Nanobody designs against the PpiC domain of SurA

The target is the PpiC domain of the chaperone SurA from Methylococcus capsulatus.

Target sequence: DREYRLGHILIATPREASPDEVKKARERADRVVKELKAGLDFKDASIRYSDDPQALEGGDLGWRKLSEIPSHIAEVVGGMKDGEVSDPIRSPGGYHIVKMLA

Starting nanobody, numbered sequentially along the chain: EVQLQASGGGLVQAGGSLRLSCAASRSLSSIVSMGWYRQAPGKQRELVASILRSGSTTYPDSVKGRFAISRDNAENTVYLQMNSLKPEDTAVYYCNTELSFYGEFWGQGTQVTVSS

In silico complex, binder last:
Amino acid sequence: DREYRLGHILIATPREASPDEVKKARERADRVVKELKAGLDFKDASIRYSDDPQALEGGDLGWRKLSEIPSHIAEVVGGMKDGEVSDPIRSPGGYHIVKMLA
Amino acid sequence: EVQLQASGGGLVQAGGSLRLSCAASRSLSSIVSMGWYRQAPGKQRELVASILRSGSTTYPDSVKGRFAISRDNAENTVYLQMNSLKPEDTAVYYCNTELSFYGEFWGQGTQVTVSS
Repeated sequence: DREYRLGHILIATPREASPDEVKKARERADRVVKELKAGLDFKDASIRYSDDPQALEGGDLGWRKLSEIPSHIAEVVGGMKDGEVSDPIRSPGGYHIVKMLA
Repeated sequence: EVQLQASGGGLVQAGGSLRLSCAASRSLSSIVSMGWYRQAPGKQRELVASILRSGSTTYPDSVKGRFAISRDNAENTVYLQMNSLKPEDTAVYYCNTELSFYGEFWGQGTQVTVSS
């Protein structure tokens, strides 16, 4: 099976986030995606914006098989080209932004 | 993923205290947040405490001032100190974790019964 190397940024929502909190998180995630598409380096974006515990290490998840990726992210990843940055992906934990690194 | 083991429930008289424990199978520093939820018969599950990796905590008004969540990174354990317990606190208590990319994981519940 093909392996994917992904960058990951989390824009977290609070537990039991209100609709307003979800909206604000989406607005933040949209701004991050806009900056990435405008040329911001993904590692720098992770350090600056990501709530992931490993944000300071640049968000590189390493190589993953499609079966090792949560299904809702896998659906997006399967259609991405090398270098592409996803739109924000909603989960209970917040908004995920992924980049196809290879 | 992560395995969670909750313990410390039991029977206690109103006004009493209990401390629940939730041991995690991985370092707490790799977890975005941990939380305690409860569910009484016929009611929806509700959040009663959460703690972020940063140490920031959140409580609903129904338990604020009475419950305190804390963690011990060396033991990979999160605690819920429950003071001034009331019969309406009777429920099954669950802990859970939020792993960033991989989502949520839940522990088995522990019963807390508060007698009047």

All structures here, and all judgments of whether binding rises, falls or holds, are computed rather than measured.

The first design is M34Q+N96D+S100K+F101Y, and its predicted binding is greatly weakened relative to the reference, which is the starting nanobody. No reliable pose emerges. In the reference, CDR1 Met34 grazes target Arg15, while in CDR3 Asn96 hydrogen-bonds to Arg15, Ser100 hydrogen-bonds to target Asp52, and Phe101 lies against target His8, Leu61, Ile69, Pro70 and Ile73. With all these sites altered together, the loss cannot be assigned to one.

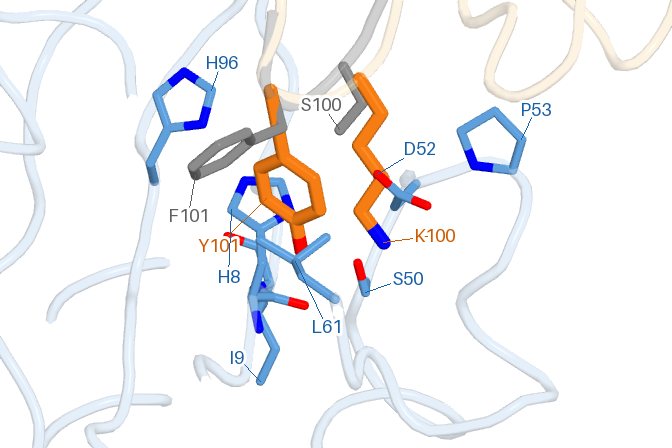
F101Y and S100K are laid onto the earlier pose near target His8, Asp52 and Leu61, with old side chains gray, new ones orange and target residues blue. Here and below, any dashes link polar atoms that lie close in one sampled model; the text follows the consensus of the predictions, so the two can differ.

For the S30G+S100Q variant, the interface is predicted to bind much worse, and the complex cannot be modelled with confidence. CDR1 Ser30 only brushes target Pro53, whereas Ser100 sits snugly against target Asp52. The longer glutamine may not fit there, although this pair does not separate the two effects.

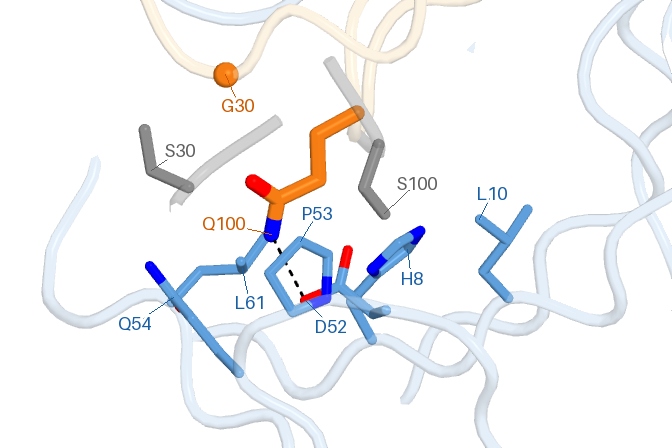
S100Q and S30G are shown with target Asp52, Pro53 and Gln54.

Should F101S be made, recognition of the target is expected to deteriorate sharply. This substitution alone leaves no dependable pose. A small, polar serine cannot cover the largely hydrophobic target patch around Leu61, Ile69, Pro70 and Ile73, which suggests that the phenyl ring anchors the nanobody.

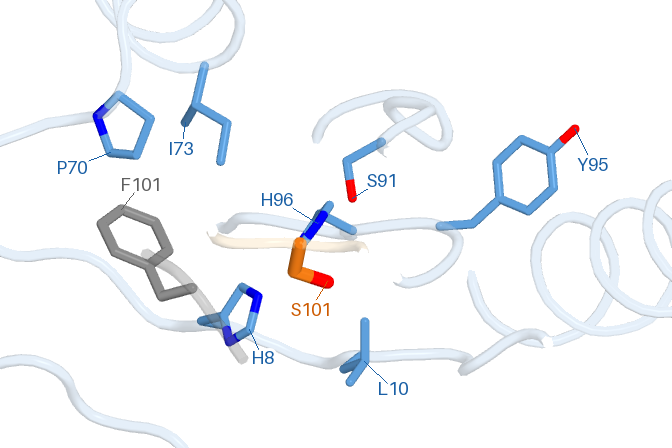
F101S is laid onto the earlier pose beside target His8, Pro70 and Ile73.

With the reference as the baseline, L52R lowers predicted affinity. Leu52, in CDR2, has no persistent contact with the target, and the arginine variant has no trustworthy pose, so the contacts do not explain the drop.

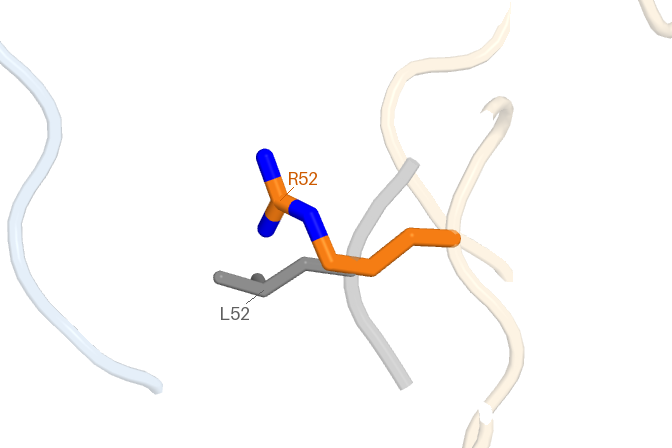
L52R is shown with no target residue close enough to be drawn.

After E98I, modelled binding improves greatly. CDR3 Glu98 only skims target Arg15 and Gly93, while isoleucine packs against both. An acid might seem the natural partner for arginine, but this one forms no salt bridge. The gain probably comes from replacing a poorly used charge with a nonpolar side chain that fits against the arginine and the exposed glycine backbone. E98I is carried forward into the new reference.

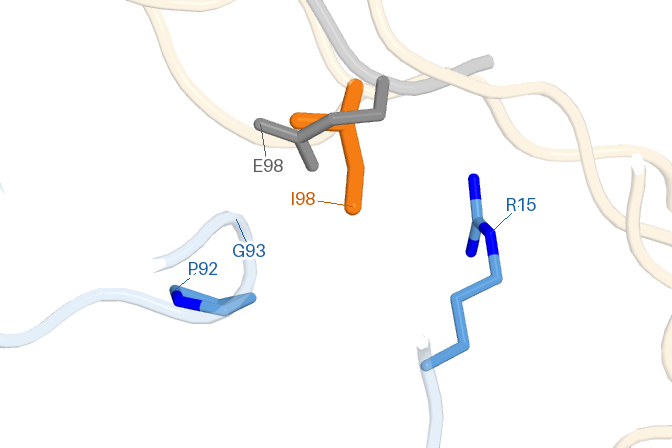
E98I is shown with target Arg15, Pro92 and Gly93.

The S33R+N96S design has far weaker predicted binding than the reference, and no credible pose. CDR1 Ser33 and CDR3 Asn96 both hydrogen-bond to target Arg15. An arginine at 33 would bring bulk and like charge to that residue, and a serine at 96 may be too short to reach it.

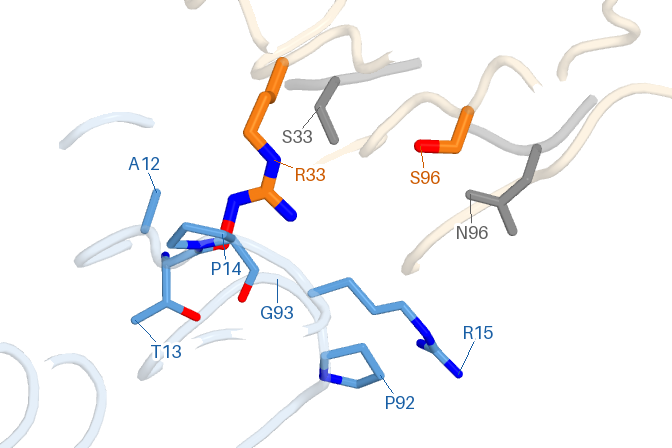
S33R and N96S are shown with target Pro14, Arg15 and Gly93.

For the S30G variant, the interface is predicted to bind about as well as before. Glycine brushes target Pro53 just as serine does, and nearby binder Val32 loses its packing on Pro53 at no evident cost. The reference keeps Ser30. This tolerance points to S100Q as the likelier culprit in the earlier pair, although that design lacked Ile98.

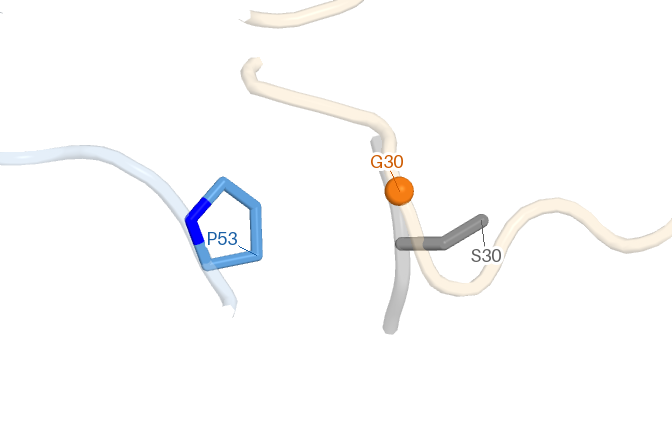
S30G is shown beside target Pro53.

Should V32I+R53S+I98G+Y102G be made, recognition is expected to deteriorate severely. The pose becomes uncertain. In the reference, Val32 rests on target Leu10 and Pro53, CDR2 Arg53 also rests on Pro53, and CDR3 Tyr102 hydrogen-bonds to target Arg64. The glycines remove that bond and the Ile98 packing, and may also loosen CDR3, but none of these effects is isolated.

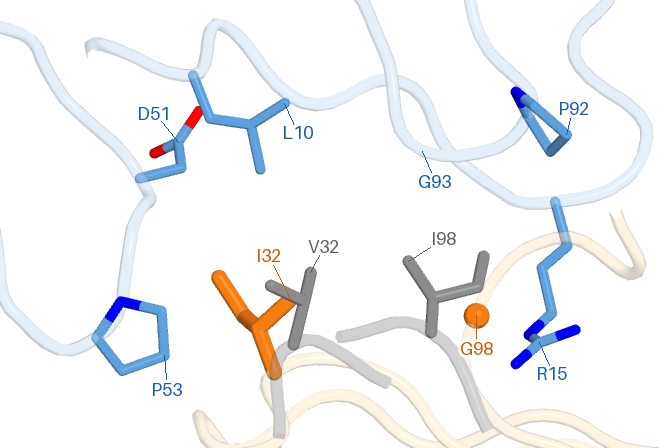
V32I and I98G are laid onto the earlier pose near target Leu10, Arg15, Pro53 and Gly93.

Against the same reference, S33Y+M34Q+G35V+F101Y lowers predicted affinity steeply, with no reliable pose. The CDR1 substitutions replace Ser33, which hydrogen-bonds to target Arg15, and Met34 and Gly35, which lie at its edge. Tyrosine and valine could crowd the arginine, while Tyr101 brings a hydroxyl to the hydrophobic patch.

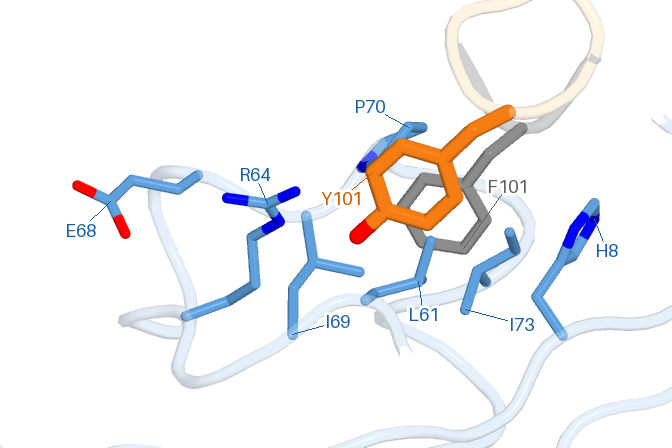
F101Y is shown with target His8, Leu61, Arg64, Ile69, Pro70 and Ile73.

After S33D+L52R+R53S+F101Y, modelled binding deteriorates, though a pose survives. Asp33 trades the serine's hydrogen bonds for packing and a salt bridge with target Arg15. Arg52 grazes target Ala12, Thr13 and Pro14, and Ser53 keeps only a light touch on Pro53. Tyr101 stays on the hydrophobic patch, losing target Ile69 and gaining Arg64. Tyrosine can therefore occupy this site, and a new salt bridge does not guarantee a better design.

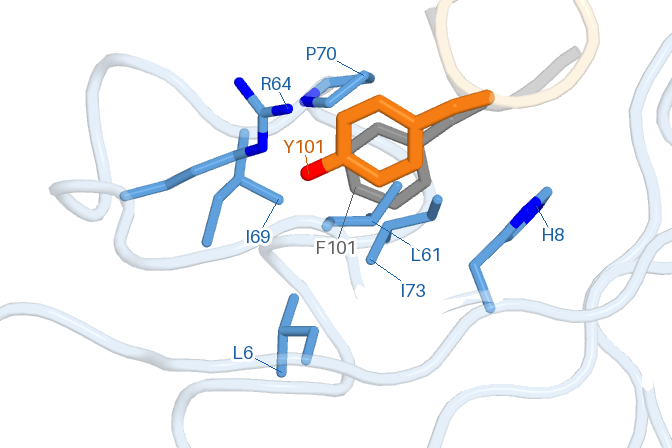
F101Y is shown among target Leu6, His8, Leu61, Arg64, Ile69, Pro70 and Ile73.

The L28I+S30R+I98G+Y102F design is predicted to be much weaker than the reference, and its pose is unresolved. CDR1 Leu28 and Ser30 contribute little contact. The more plausible causes are Gly98, which gives up the packing on target Arg15 and Gly93, and Phe102, which lacks the hydroxyl for bonding to target Arg64.

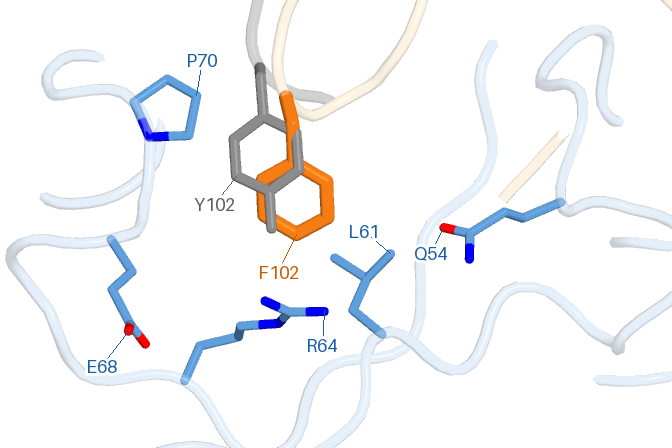
Y102F is shown with target Arg64, Glu68 and Pro70.

For the I31M+N96H variant, the interface is predicted to bind better. CDR1 Met31 brushes target Pro53 as isoleucine does. His96 gives up the asparagine's hydrogen bond to target Arg15, and binder Ser33 and framework Tyr37 lose theirs too, while binder Glu104 gains a salt bridge to it. That new pairing may compensate, but the contacts do not clearly explain the improvement. Both substitutions enter the reference.

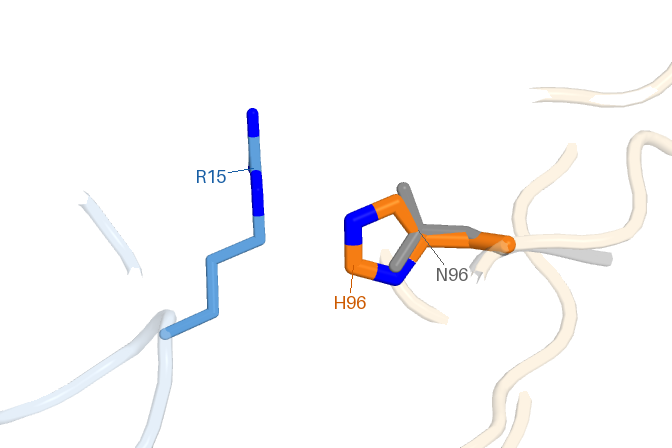
N96H is shown beside target Arg15.

Should S50D+L52R+R53S+H96N be made, recognition is expected to improve. CDR2 Ser50 has no steady contact, whereas Asp50 packs against target Arg15 and forms a salt bridge with it. Asn96 returns, the hydrogen bonds from Asn96, Ser33 and Tyr37 to Arg15 reappear, and the Glu104 bridge is lost. Arg52 lightly touches target Ala12 through Arg15, while Ser53 and Val32 only skim Pro53. Giving Arg15 both a countercharge and hydrogen bonds is a plausible source of the gain, though no substitution is tested separately here. All four are carried forward, including L52R, which was unfavorable alone in the starting nanobody.

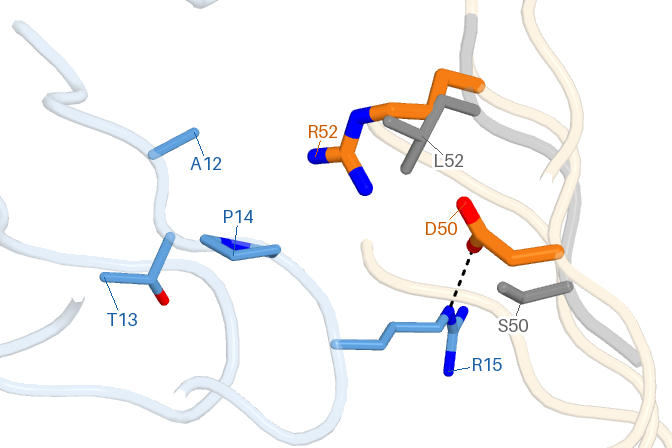
L52R and S50D are shown with target Ala12, Thr13, Pro14 and Arg15.

With this new reference as the baseline, S29D+S33G+G35R+S100G lowers predicted affinity drastically and yields no convincing pose. CDR1 Ser29 is peripheral, near target Pro53 and Gln54. The glycines remove the serine hydroxyls facing target Arg15 and Asp52, and Arg35 would put a large positive side chain beside Arg15. Any of these could contribute.

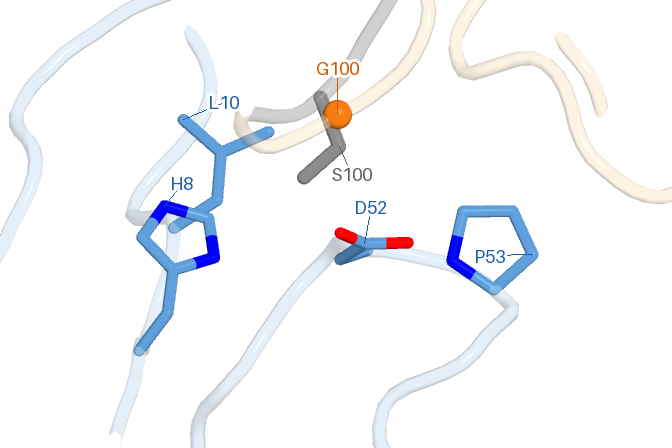
S100G is shown with target His8, Leu10, Asp52 and Pro53.

After R52K+S53T+I98V+S100I, modelled binding deteriorates heavily, and the pose is again uncertain. The CDR2 substitutions affect only glancing contacts. In CDR3, valine offers less surface to target Arg15 and Gly93, and the Ile100 side chain cannot hydrogen-bond to target Asp52, making these the stronger suspects.

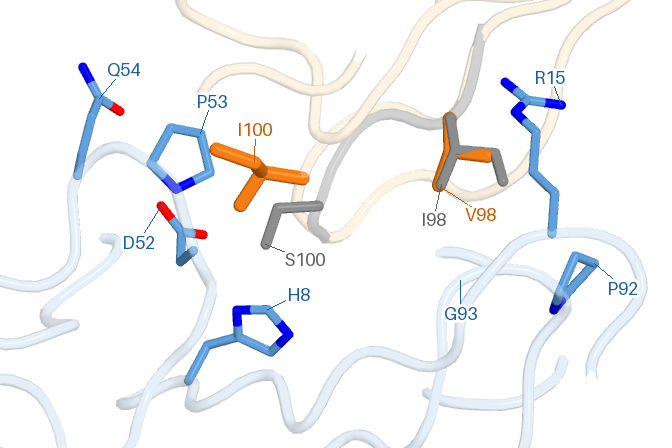
S100I and I98V are laid onto the earlier pose near target Arg15, Asp52 and Gly93.

The S30I design has predicted binding essentially unchanged from the reference. Isoleucine grazes target Gln54 as well as Pro53, and binder Val32 regains packing on target Leu10 and Pro53. As with S30G, shifts along this edge seem to matter little. Ser30 stays.

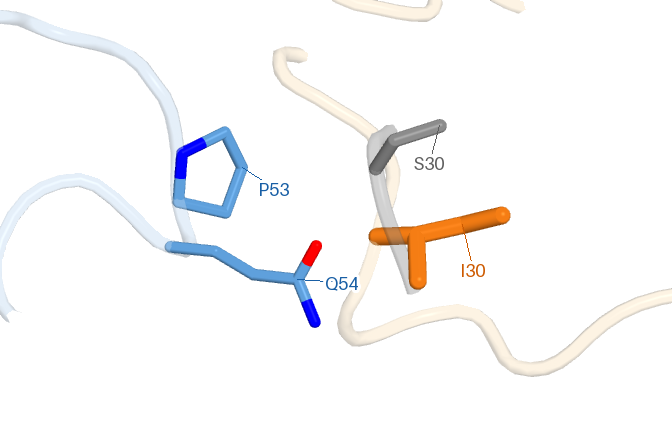
S30I is shown with target Pro53 and Gln54.

For the V32R+Y102W variant, the interface is predicted to bind far worse. Where valine makes only light contact, Arg32 packs on target Leu10 and Ala12 and hydrogen-bonds to the Thr13 backbone. Trp102 lies against target Arg64, Ile69 and Pro70 but loses the tyrosine's hydrogen bond to Arg64. Binder Ser53 settles onto target Pro53, and Asn96 loses its backbone hydrogen bond with target Arg15. The lost bonds, or a charge placed against nonpolar residues, may outweigh the added packing.

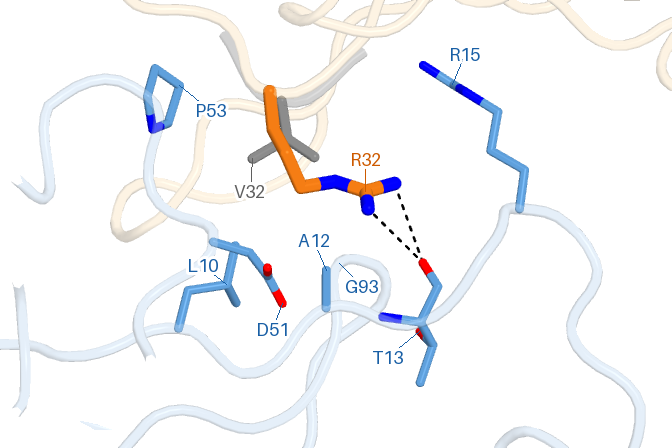
V32R is shown with target Leu10, Ala12, Thr13 and Arg15.

Should M31I+D50S+T58S+I98L be made, recognition is expected to deteriorate greatly. Position 31 still only brushes target Pro53, and CDR2 position 58 stays out of steady contact. Ser50 gives up the salt bridge to target Arg15, Leu98 packs on Gly93 but no longer on Arg15, and the Asn96 backbone hydrogen bond with Arg15 disappears. Renewed Val32 packing on Pro53 does not compensate. The weakened hold on Arg15 is the likely cause.

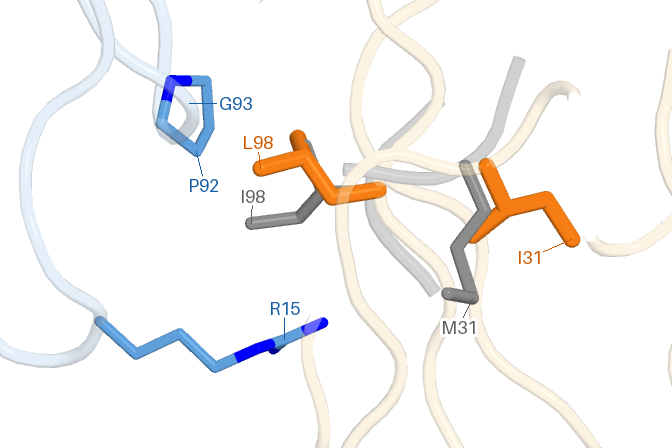
I98L and M31I are shown with target Arg15, Pro92 and Gly93.

The best design overall is the last reference, I31M+S50D+L52R+R53S+E98I relative to the start. It has a confidently modelled interface and is predicted to bind far better than the starting nanobody.

Final sequence: EVQLQASGGGLVQAGGSLRLSCAASRSLSSMVSMGWYRQAPGKQRELVADIRSSGSTTYPDSVKGRFAISRDNAENTVYLQMNSLKPEDTAVYYCNTILSFYGEFWGQGTQVTVSS

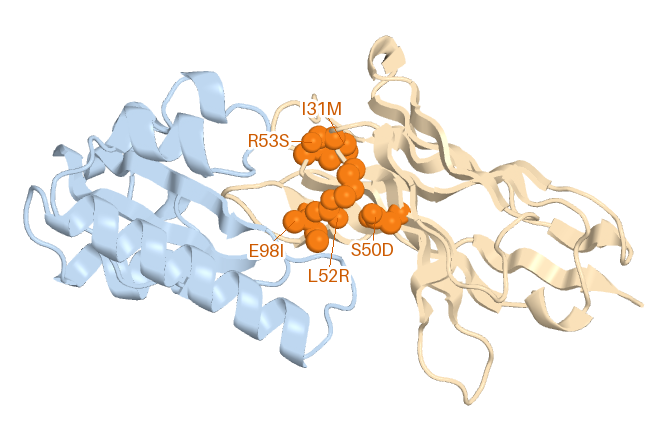
The final complex has the target in pale blue, the binder in pale orange and the side chains that differ from the start as orange spheres.

The predictions favor a binder that surrounds target Arg15 and covers the hydrophobic patch around Leu61, Ile69, Pro70 and Ile73. At Arg15, the best arrangement combines hydrogen bonds from Ser33, Tyr37 and Asn96, a salt bridge from Asp50, and nonpolar packing from framework Leu47 and Ile98. Ile98 is the only gain shown by a single substitution, and glycine, valine and leucine there appear only in much weaker combinations. Position 96 seems more flexible, since histidine also features in an improved design.

On the hydrophobic patch, the predictions favor an aromatic ring at binder position 101, with phenylalanine the best supported. They also favor a small hydroxyl side chain at 100 for target Asp52 and tyrosine at 102 for target Arg64, although both were only ever changed alongside other residues. Position 30 tolerates glycine or isoleucine without predicted benefit. The changes to avoid are shrinking Phe101, placing bulky or positive residues at 33 and 35 beside Arg15, and giving up the CDR3 hydrogen bonds for extra packing.